User: One phenylalanine stands out on this target, the DUF2505 domain-containing protein from Gammaproteobacteria, as the only aromatic residue in the site.
Target sequence: MKLELKHPYEAGLEHVLGAFFDESRIIEKNRKLGSRNVRVVELKRDDLSAKLVIEREMMTSAEVPGILASFHREWNQVRQEEHWFRKDDSEWHCEFRVRIENVPAKIQGIMKLQGSSENCTNHVSLNVRCDVPLLGKKVASFLAEDSRVKIEQEYEVLRQLL
Starting binder, an 81-residue minibinder: GRLDEAKEIVEETIDIMARFIEKSTDPEEINFYSAVIKELKELVKDVDDDDDDETRETLYEFAEDLEEDGDEEAVERYLNR

Predicted complex (target, then binder):
């Protein structure tokens, strides 16, 4: 299940990158989204690359299908790993993965942040796979919609924190 | 009728998922199918005990979800691993 999202910012590329890699803003953003026990497990940055690993507990944002009700948990442990690479002065790319504890699904994506000193746009592509032989499509569809809601909310929160 | 057909789909799926659990070495898959089996068994019992319109509609929804997601080739590949 694939998603594509476009997030324009009225702030320059380096300003937005700074916010993406600022520990206090990462924690504030996640708390405003309703996450708890937010931890920045790893944050490394140099001129050409960055690595970010964050863990938190999240509630679902999309409606849970009834057939998955007994599997659904109120709070889910979520780990996100991001690997950022500078392509040139106007563009950075990220490859990211999300793991939800006790959920048999793989969430992976790419971000392409492109712009100038005055504005930039983040292009987000996400793929959700659940390879269990039965109900895998249902799980993947639910997680993709849940991710879409969360990523759009994250964009709105971050845009206002810039 | 429609009720009997939906119950058959759900009951057959419970059996298939039990076989997935027997073959799986992945705790996440085992936990997933155990939870779904529990939900399906409770629904079948609710239909047998208290056959009202709401319970029937839930059964029809689950049967449709299982049919839409069903992939006989994927099930066969998994069981023959």
């Amino acid at each position: 299940m694939k998603l594509e999202l476009k997030h324009p910012y009225e702030a320059g590329l380096e300003h937005v990158l700074g916010a993406f890699f600022d520990e206090s803003r990462i924690i504030e953003k996640n708390r405003k989204l309703g996450s708890r026990n937010v931890r920045v497990v790893e944050l490394k940055r140099d001129d050409l690359s960055a690595k970010l690993v964050i863990e938190r507990e999240m509630m679902t944002s999309a409606e849970v299908p009834g057939i998955l009700a007994s599997f659904h948990r109120e709070w889910n442990q979520v780990r996100q790993e991001e690997h950022w690479f500078r392509k040139d002065d106007s563009e950075w790319h990220c490859e990211f993965r999300v793991r939800i504890e006790n959920v048999p699904a793989k969430i992976q994506g790419i971000m392409k942040l492109q712009g100038s000193s005055e504005n930039c746009t983040n292009h987000v592509s996400l793929n959700v796979r659940c390879d269990v032989p039965l109900l895998g499509k249902k799980v993947a569809s639910f997680l993709a919609e849940d991710s879409r809601v969360k990523i759009e909310q994250e964009y709105e929160v971050l845009r206002q924190l810039l | 009728g429609r009720l009997d057909e939906a119950k058959e789909i759900v009951e057959e799926t419970i059996d298939i998922m039990a076989r997935f659990i027997e073959k799986s070495t992945d705790p996440e898959e085992i936990n997933f199918y155990s939870a779904v089996i529990k939900e399906l068994k409770e629904l079948v019992k609710d239909v047998d005990d208290d056959d009202d319109d709401e319970t029937r509609e839930t059964l029809y929804e689950f049967a449709e979800d299982l049919e839409e997601d069903g992939d006989e080739e994927a099930v066969e590949r998994y069981l023959n691993r």
It is F71, on a target helix. What surrounds it, and what does the binder place there?

Advisor: F71 belongs to a greasy patch with the target's I67, L68, V132, L134 and L135. In the starting design, binder helix 2 covers much of it: F32 and A35 pack on F71, V36 packs on L135, and Y33 packs on V132, P133 and L134. From helix 3, F62 and L66 reach I67. Polar contacts ring the patch, with binder D65 paired to the target's K138, D69 hydrogen-bonded to the backbone from L135 to K138, and E28 to the backbone of N102. All of this, structures and outcomes alike, comes from a structural model; the effects are likely, but no experiment has verified them.

User: Take T13S on helix 1 with E28D at the start of helix 2. What happens?

Advisor: Predicted binding is improved, so both edits are carried forward in a new incumbent. E28 packs on the target's N102 and hydrogen-bonds to its backbone. D28 keeps both contacts and adds a salt bridge with R99 and packing on E101. A plausible reason is that the shorter acid keeps its negative charge while meeting a positive partner. Residue 13 only grazes L134 before and after, but the edits come as a pair, so the credit can't be divided.

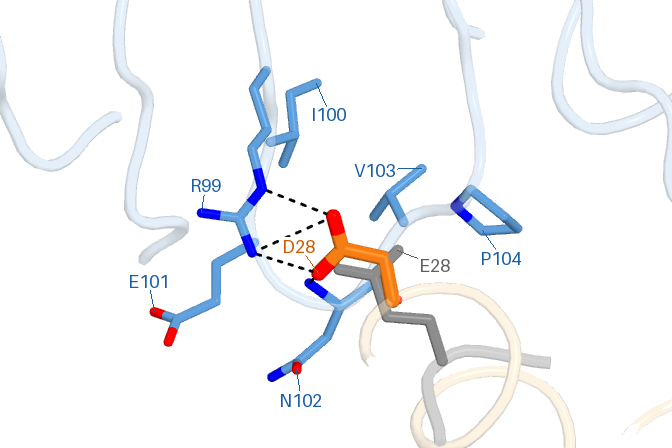
Binder E28D beside target residues R99, E101 and N102, with the old side chain gray, the new one orange and the target blue. Dashes in these pictures mark polar contacts in a single prediction; only those that persist from model to model count as bonds in the text.

User: Next, Y33F and V36M, both on helix 2 over the greasy patch?

Advisor: This pair is predicted to diminish binding, and the incumbent stays. Y33 packs on V132, P133 and L134 and hydrogen-bonds to the backbone of L134; F33 keeps only V132. M36 adds I67 to V36's contacts with F71 and L135. The likely cost is the lost hydroxyl, since phenylalanine has no polar group to offer that backbone, though M36 may contribute too.

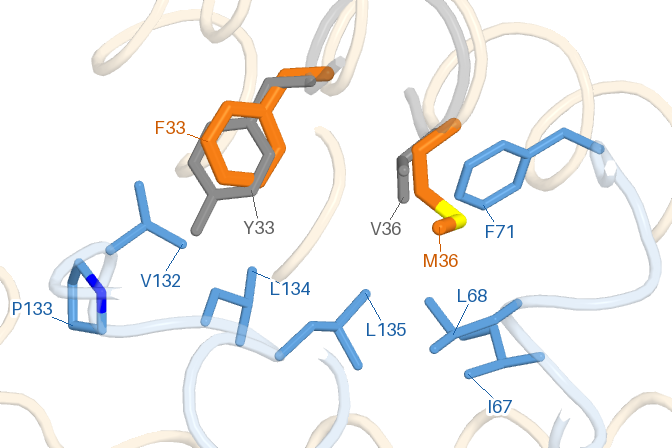
Binder Y33F and V36M near target residues I67, F71, V132, L134 and L135.

User: And N31T, D69T and A74V, spread over helices 2, 3 and 4?

Advisor: The predicted effect is negative, and none of the three is kept. D69 hydrogen-bonds to the backbone of four target residues in a row, L135 to K138; T69 manages only L134. T31 still packs on N102 but loses N31's hydrogen bond to it, and V74 drops A74's contact with P133. The shrunken polar network at position 69 is the largest visible loss, though no edit is tested alone.

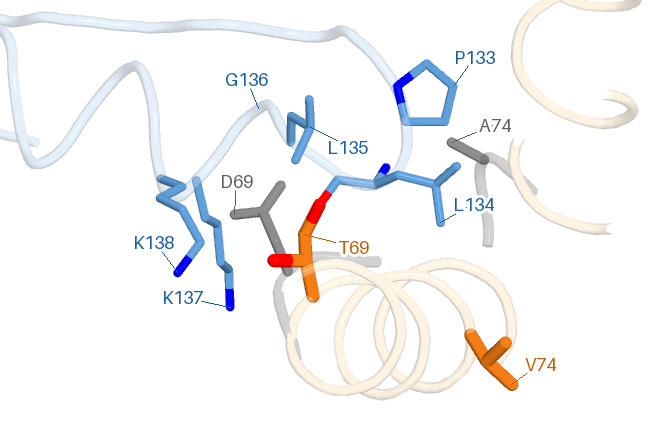
Binder D69T and A74V near the target's P133 to K138 stretch.

User: What about V36W with E39T, one helix turn apart?

Advisor: Predicted affinity is much lower, so the incumbent stands. W36 actually touches more of the target than V36 does, adding I67 and L68 to F71 and L135. Residue 39 stays at the margin of S70 either way. Perhaps so bulky a side chain crowds the patch, which would also suit the poorer showing of M36, but the contacts alone don't prove it.

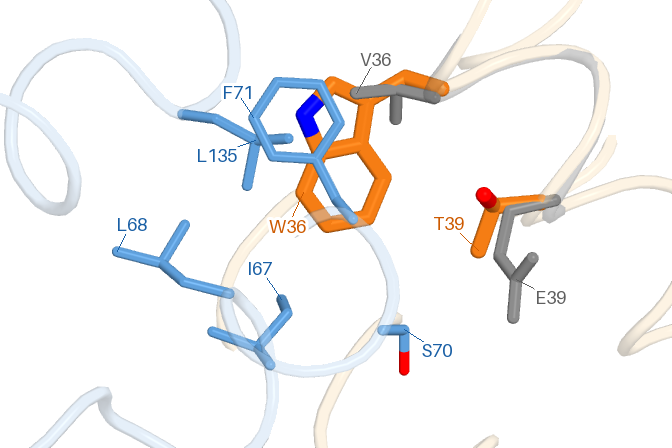
Binder V36W and E39T near target residues I67, L68, S70, F71 and L135.

User: E39S together with L66I, then?

Advisor: Predicted binding is reduced, and neither edit is adopted. S39 gains a hydrogen bond to the target's S70 and packing on F71, so the gain there doesn't rescue the pair. On helix 3, L66 packs on I67 and L135, while I66 keeps only I67. The lost contact with L135 is a possible cause: the two side chains are equally greasy but differ in shape.

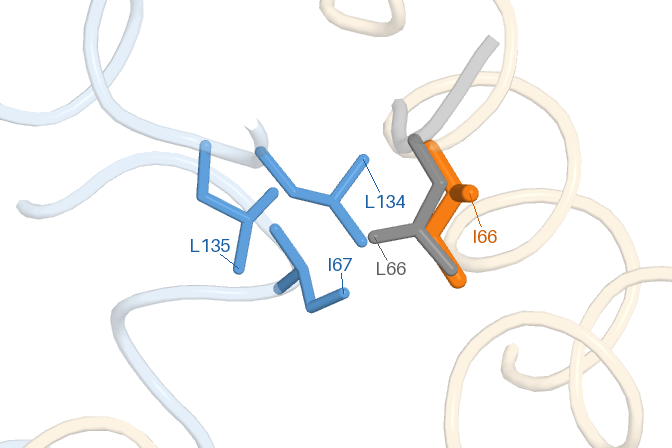
Binder L66I near target residues I67, L134 and L135.

User: Now F62Y and D65K, neighbors on helix 3?

Advisor: This combination is strongly disfavored by the calculation, and the incumbent remains. D65 forms a salt bridge with the target's K138 and a hydrogen bond to the backbone of I67. K65 loses both and sets one positive charge near another, a likely source of repulsion. Y62 still packs on I67, trading S70 for G66, so its share of the harm is unclear.

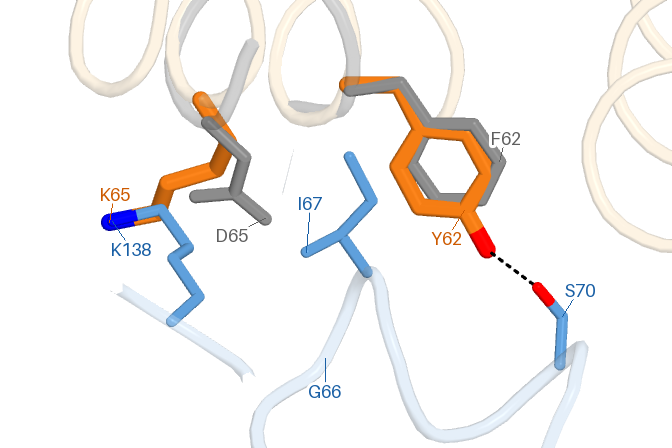
Binder F62Y and D65K near target residues G66, I67, S70 and K138.

User: Y33R, F62I and V75A change three helices at once. What is the result?

Advisor: The three are predicted to diminish binding, so the incumbent keeps Y33, F62 and V75. R33 still hydrogen-bonds to the backbone, at P133 and L134, but packs only on V132. I62 holds I67 and loses S70, and A75 stays at the fringe, near P133. A reasonable inference is that position 33 needs a greasy face as well as a polar group, since F33 and R33 each supply only one.

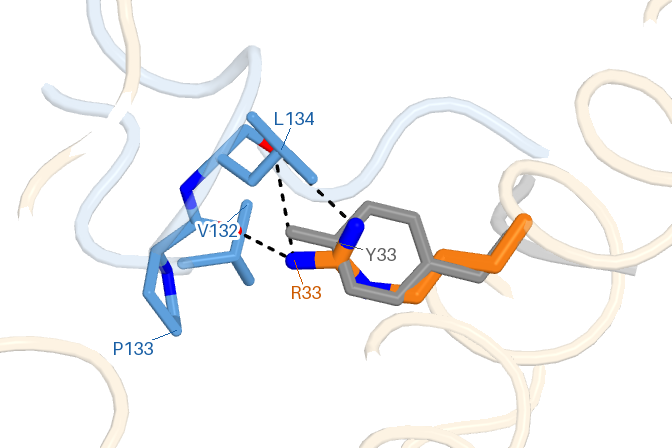
Binder Y33R near target residues V132, P133 and L134.

User: How about F32L on helix 2 with V75I on helix 4?

Advisor: The predicted effect is positive, and both edits join the incumbent. F32 packs on P104 and V139; L32 holds those and also meets F71 and L135. I75 packs on L134, which V75 only grazes. Leucine's smaller, flexible side chain may settle better among these greasy residues, but either edit could carry the gain.

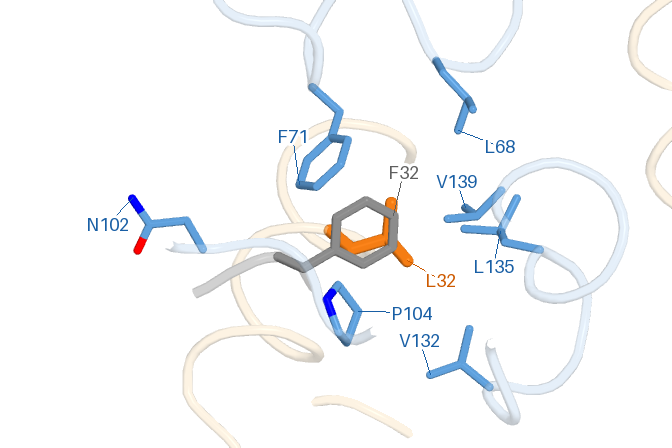
Binder F32L near target residues F71, P104, L135 and V139.

User: From there, N31A, E39G and Y78F?

Advisor: These three are favored by the calculation and become part of the incumbent. A31 packs on the target's N102, which N31 barely meets. G39 gives up E39's hydrogen bond to S70, so that bond appears dispensable. F78, on helix 4, keeps Y78's contact with P133 and adds V132, a fitting place for a side chain without a hydroxyl. Which edit matters most can't be told.

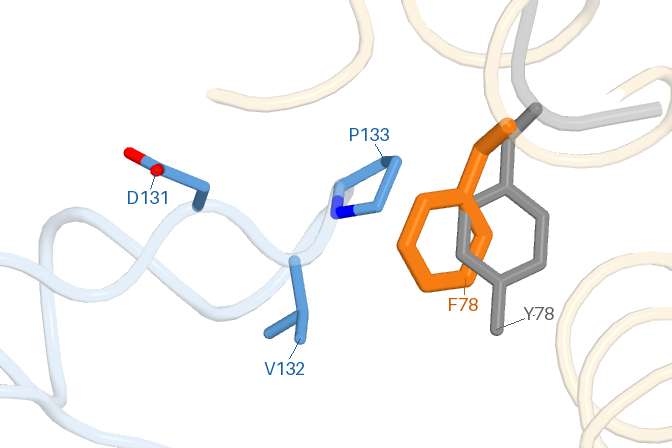
Binder Y78F near target residues D131, V132 and P133.

User: Suppose E29N is combined with L32F, which restores the earlier phenylalanine?

Advisor: Predicted binding is much reduced, and L32 and E29 stay in the incumbent. F32 holds every contact of L32 and adds L68, so a contact tally does not explain the drop. N29 loosens E29's packing on V132. Phenylalanine's greater bulk may be poorly tolerated at 32, though E29N could share the blame.

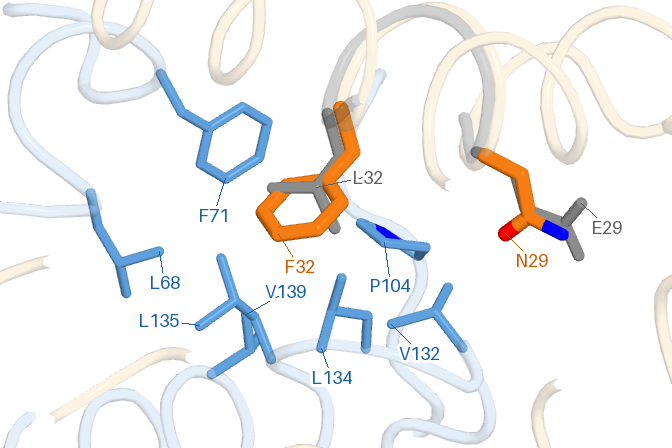
Binder E29N and L32F near target residues L68, F71, V132 and L135.

User: And D28G with L32F and G70V, the last in a loop?

Advisor: Predicted affinity falls steeply, so none of these edits is kept. D28 has a salt bridge with R99, a hydrogen bond to the backbone of N102, and packing on N102, V103 and P104. G28, with no side chain, gives up the polar bonds and merely skims the loop. F32 again adds L68 without visible benefit, and residue 70 hardly meets L134 in either form. Losing the acid is the clearest deficit.

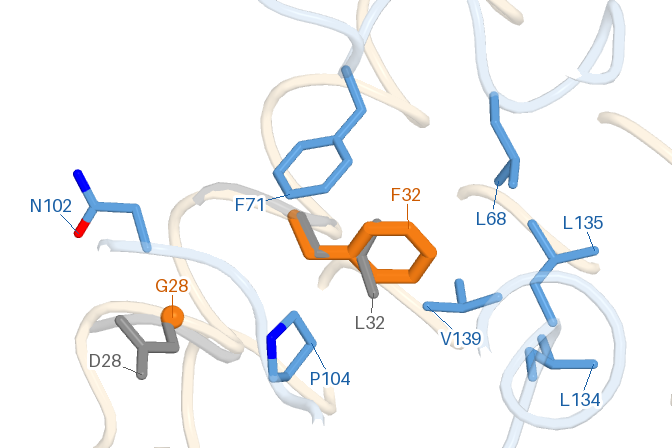
Binder D28G and L32F near target residues L68, F71, N102 and P104.

User: What do A31Q and L66Y do?

Advisor: They are predicted to diminish binding sharply, and the incumbent is unchanged. Q31 packs on N102 just as A31 does, so that contact offers no explanation. L66 packs on I67, whereas Y66 leaves it for L134. The larger, partly polar tyrosine may suit this greasy spot poorly, but the trial can't separate it from Q31.

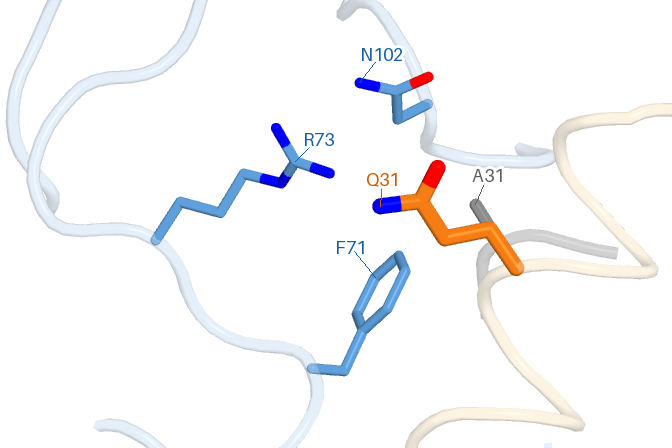
Binder A31Q near target residues F71, R73 and N102.

User: Over on helix 1, M17L and F20Y?

Advisor: The predicted effect is strongly negative, and M17 and F20 stay. M17 packs on L134 and L135, while L17 reaches only L134. Y20 packs on P133 exactly as F20 does. Backbone hydrogen bonds from E68 and D69 to K137 and L134 also vanish. The shorter reach at 17 may matter, but these contacts only partly account for so large a drop.

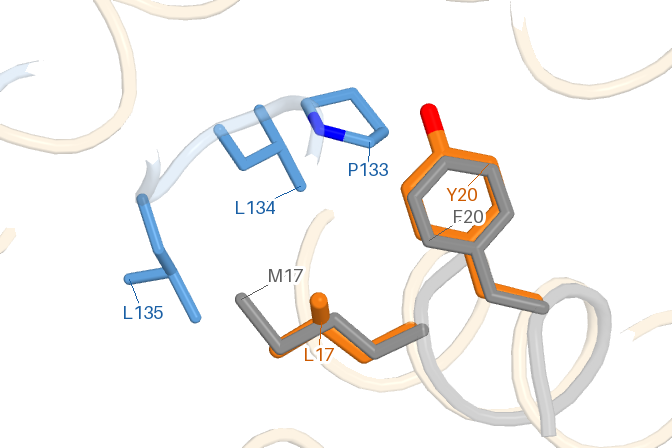
Binder M17L and F20Y near target residues P133, L134 and L135.

User: F20Q with F62Y?

Advisor: Predicted binding is much lower, so both phenylalanines remain in the incumbent. Q20 still packs on P133, and Y62 keeps G66 and I67 while gaining a hydrogen bond to the backbone of G66. The local contacts therefore don't explain the result. One possibility is that adding polarity at these greasy positions costs more than the new bond returns.

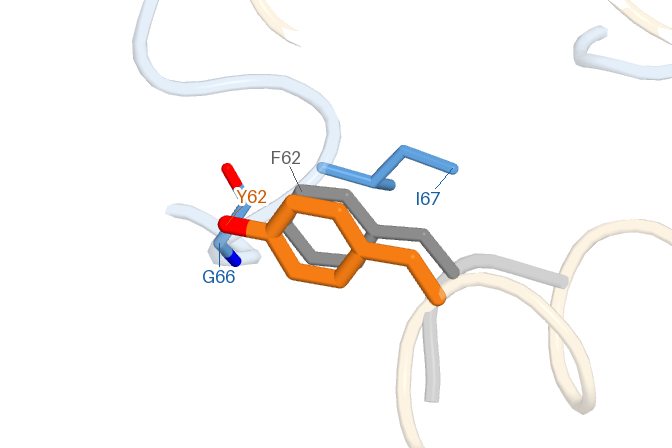
Binder F62Y near target residues G66 and I67.

User: S13Y and L66Y place two tyrosines near the patch. How do they fare?

Advisor: Badly: the pair is predicted to weaken binding by a large margin, and the incumbent holds. Y13 gains packing on I67, L134 and L135, where S13 hardly touches L134. Y66 again swaps I67 for L134, and the neighbors I16 and M17 lose their contacts with L134. The added bulk may displace them, so new contacts at 13 needn't mean a net gain.

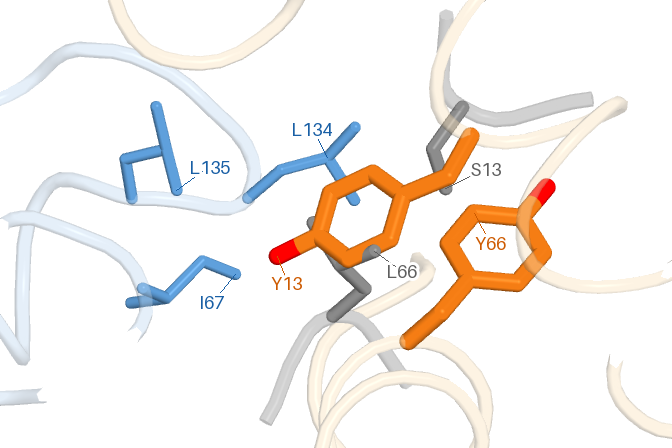
Binder S13Y and L66Y near target residues I67, L134 and L135.

User: And A31G with G70I?

Advisor: Predicted binding is reduced, and A31 and G70 are retained. A31 packs on N102; G31 loses that and just brushes F71. I70 meets L134 no more than G70 does. Removing the small methyl group at 31 may cost some packing, though I70 can't be excluded as a cause.

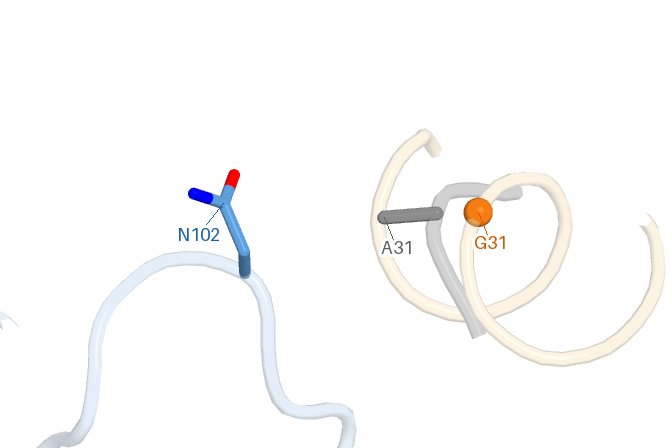
Binder A31G near target residue N102.

User: So which design stands as the overall best?

Advisor: It is the incumbent that carries T13S, E28D, N31A, F32L, E39G, V75I and Y78F. Its predicted binding is far better than the starting design's, and its modelled interface is confident.
Best design: GRLDEAKEIVEESIDIMARFIEKSTDPDEIALYSAVIKGLKELVKDVDDDDDDETRETLYEFAEDLEEDGDEEAIERFLNR

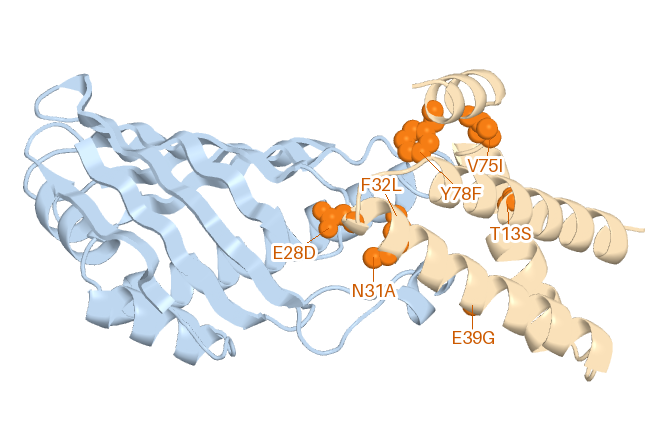
The whole final complex, with the target pale blue, the binder pale orange and the side chains that differ from the start shown as orange spheres.

User: What, then, does this target want from a binder?

Advisor: The predictions favor a greasy center with well-placed polar anchors around it. Because every design combines edits, each lesson is a leaning rather than a proof.

At the center, they favor leucine over phenylalanine at 32, valine over methionine or tryptophan at 36, and leucine over isoleucine or tyrosine at 66. Phenylalanine is favored at 62 and 20, and methionine at 17. Tyrosine suits 33, where it combines packing with a hydrogen bond to the target's backbone. On helix 4, isoleucine at 75 and phenylalanine at 78 appear in a favored design.

For the anchors, they favor aspartate at 28, facing R99 and the backbone of N102; aspartate at 65, facing K138; and aspartate at 69, along the backbone of the L135 to K137 stretch. At 31, small alanine does better than glycine, threonine or glutamine in the combinations tried. At 39, a hydrogen bond to S70 seems unnecessary.

What to avoid is a positive charge near K138, loss of the acid at 28, and extra bulk or polarity in the greasy center. More contacts are no guarantee either: tryptophan at 36, phenylalanine at 32 and tyrosine at 13 all gain some, yet each appears only in designs predicted to bind worse than the incumbent they were compared with.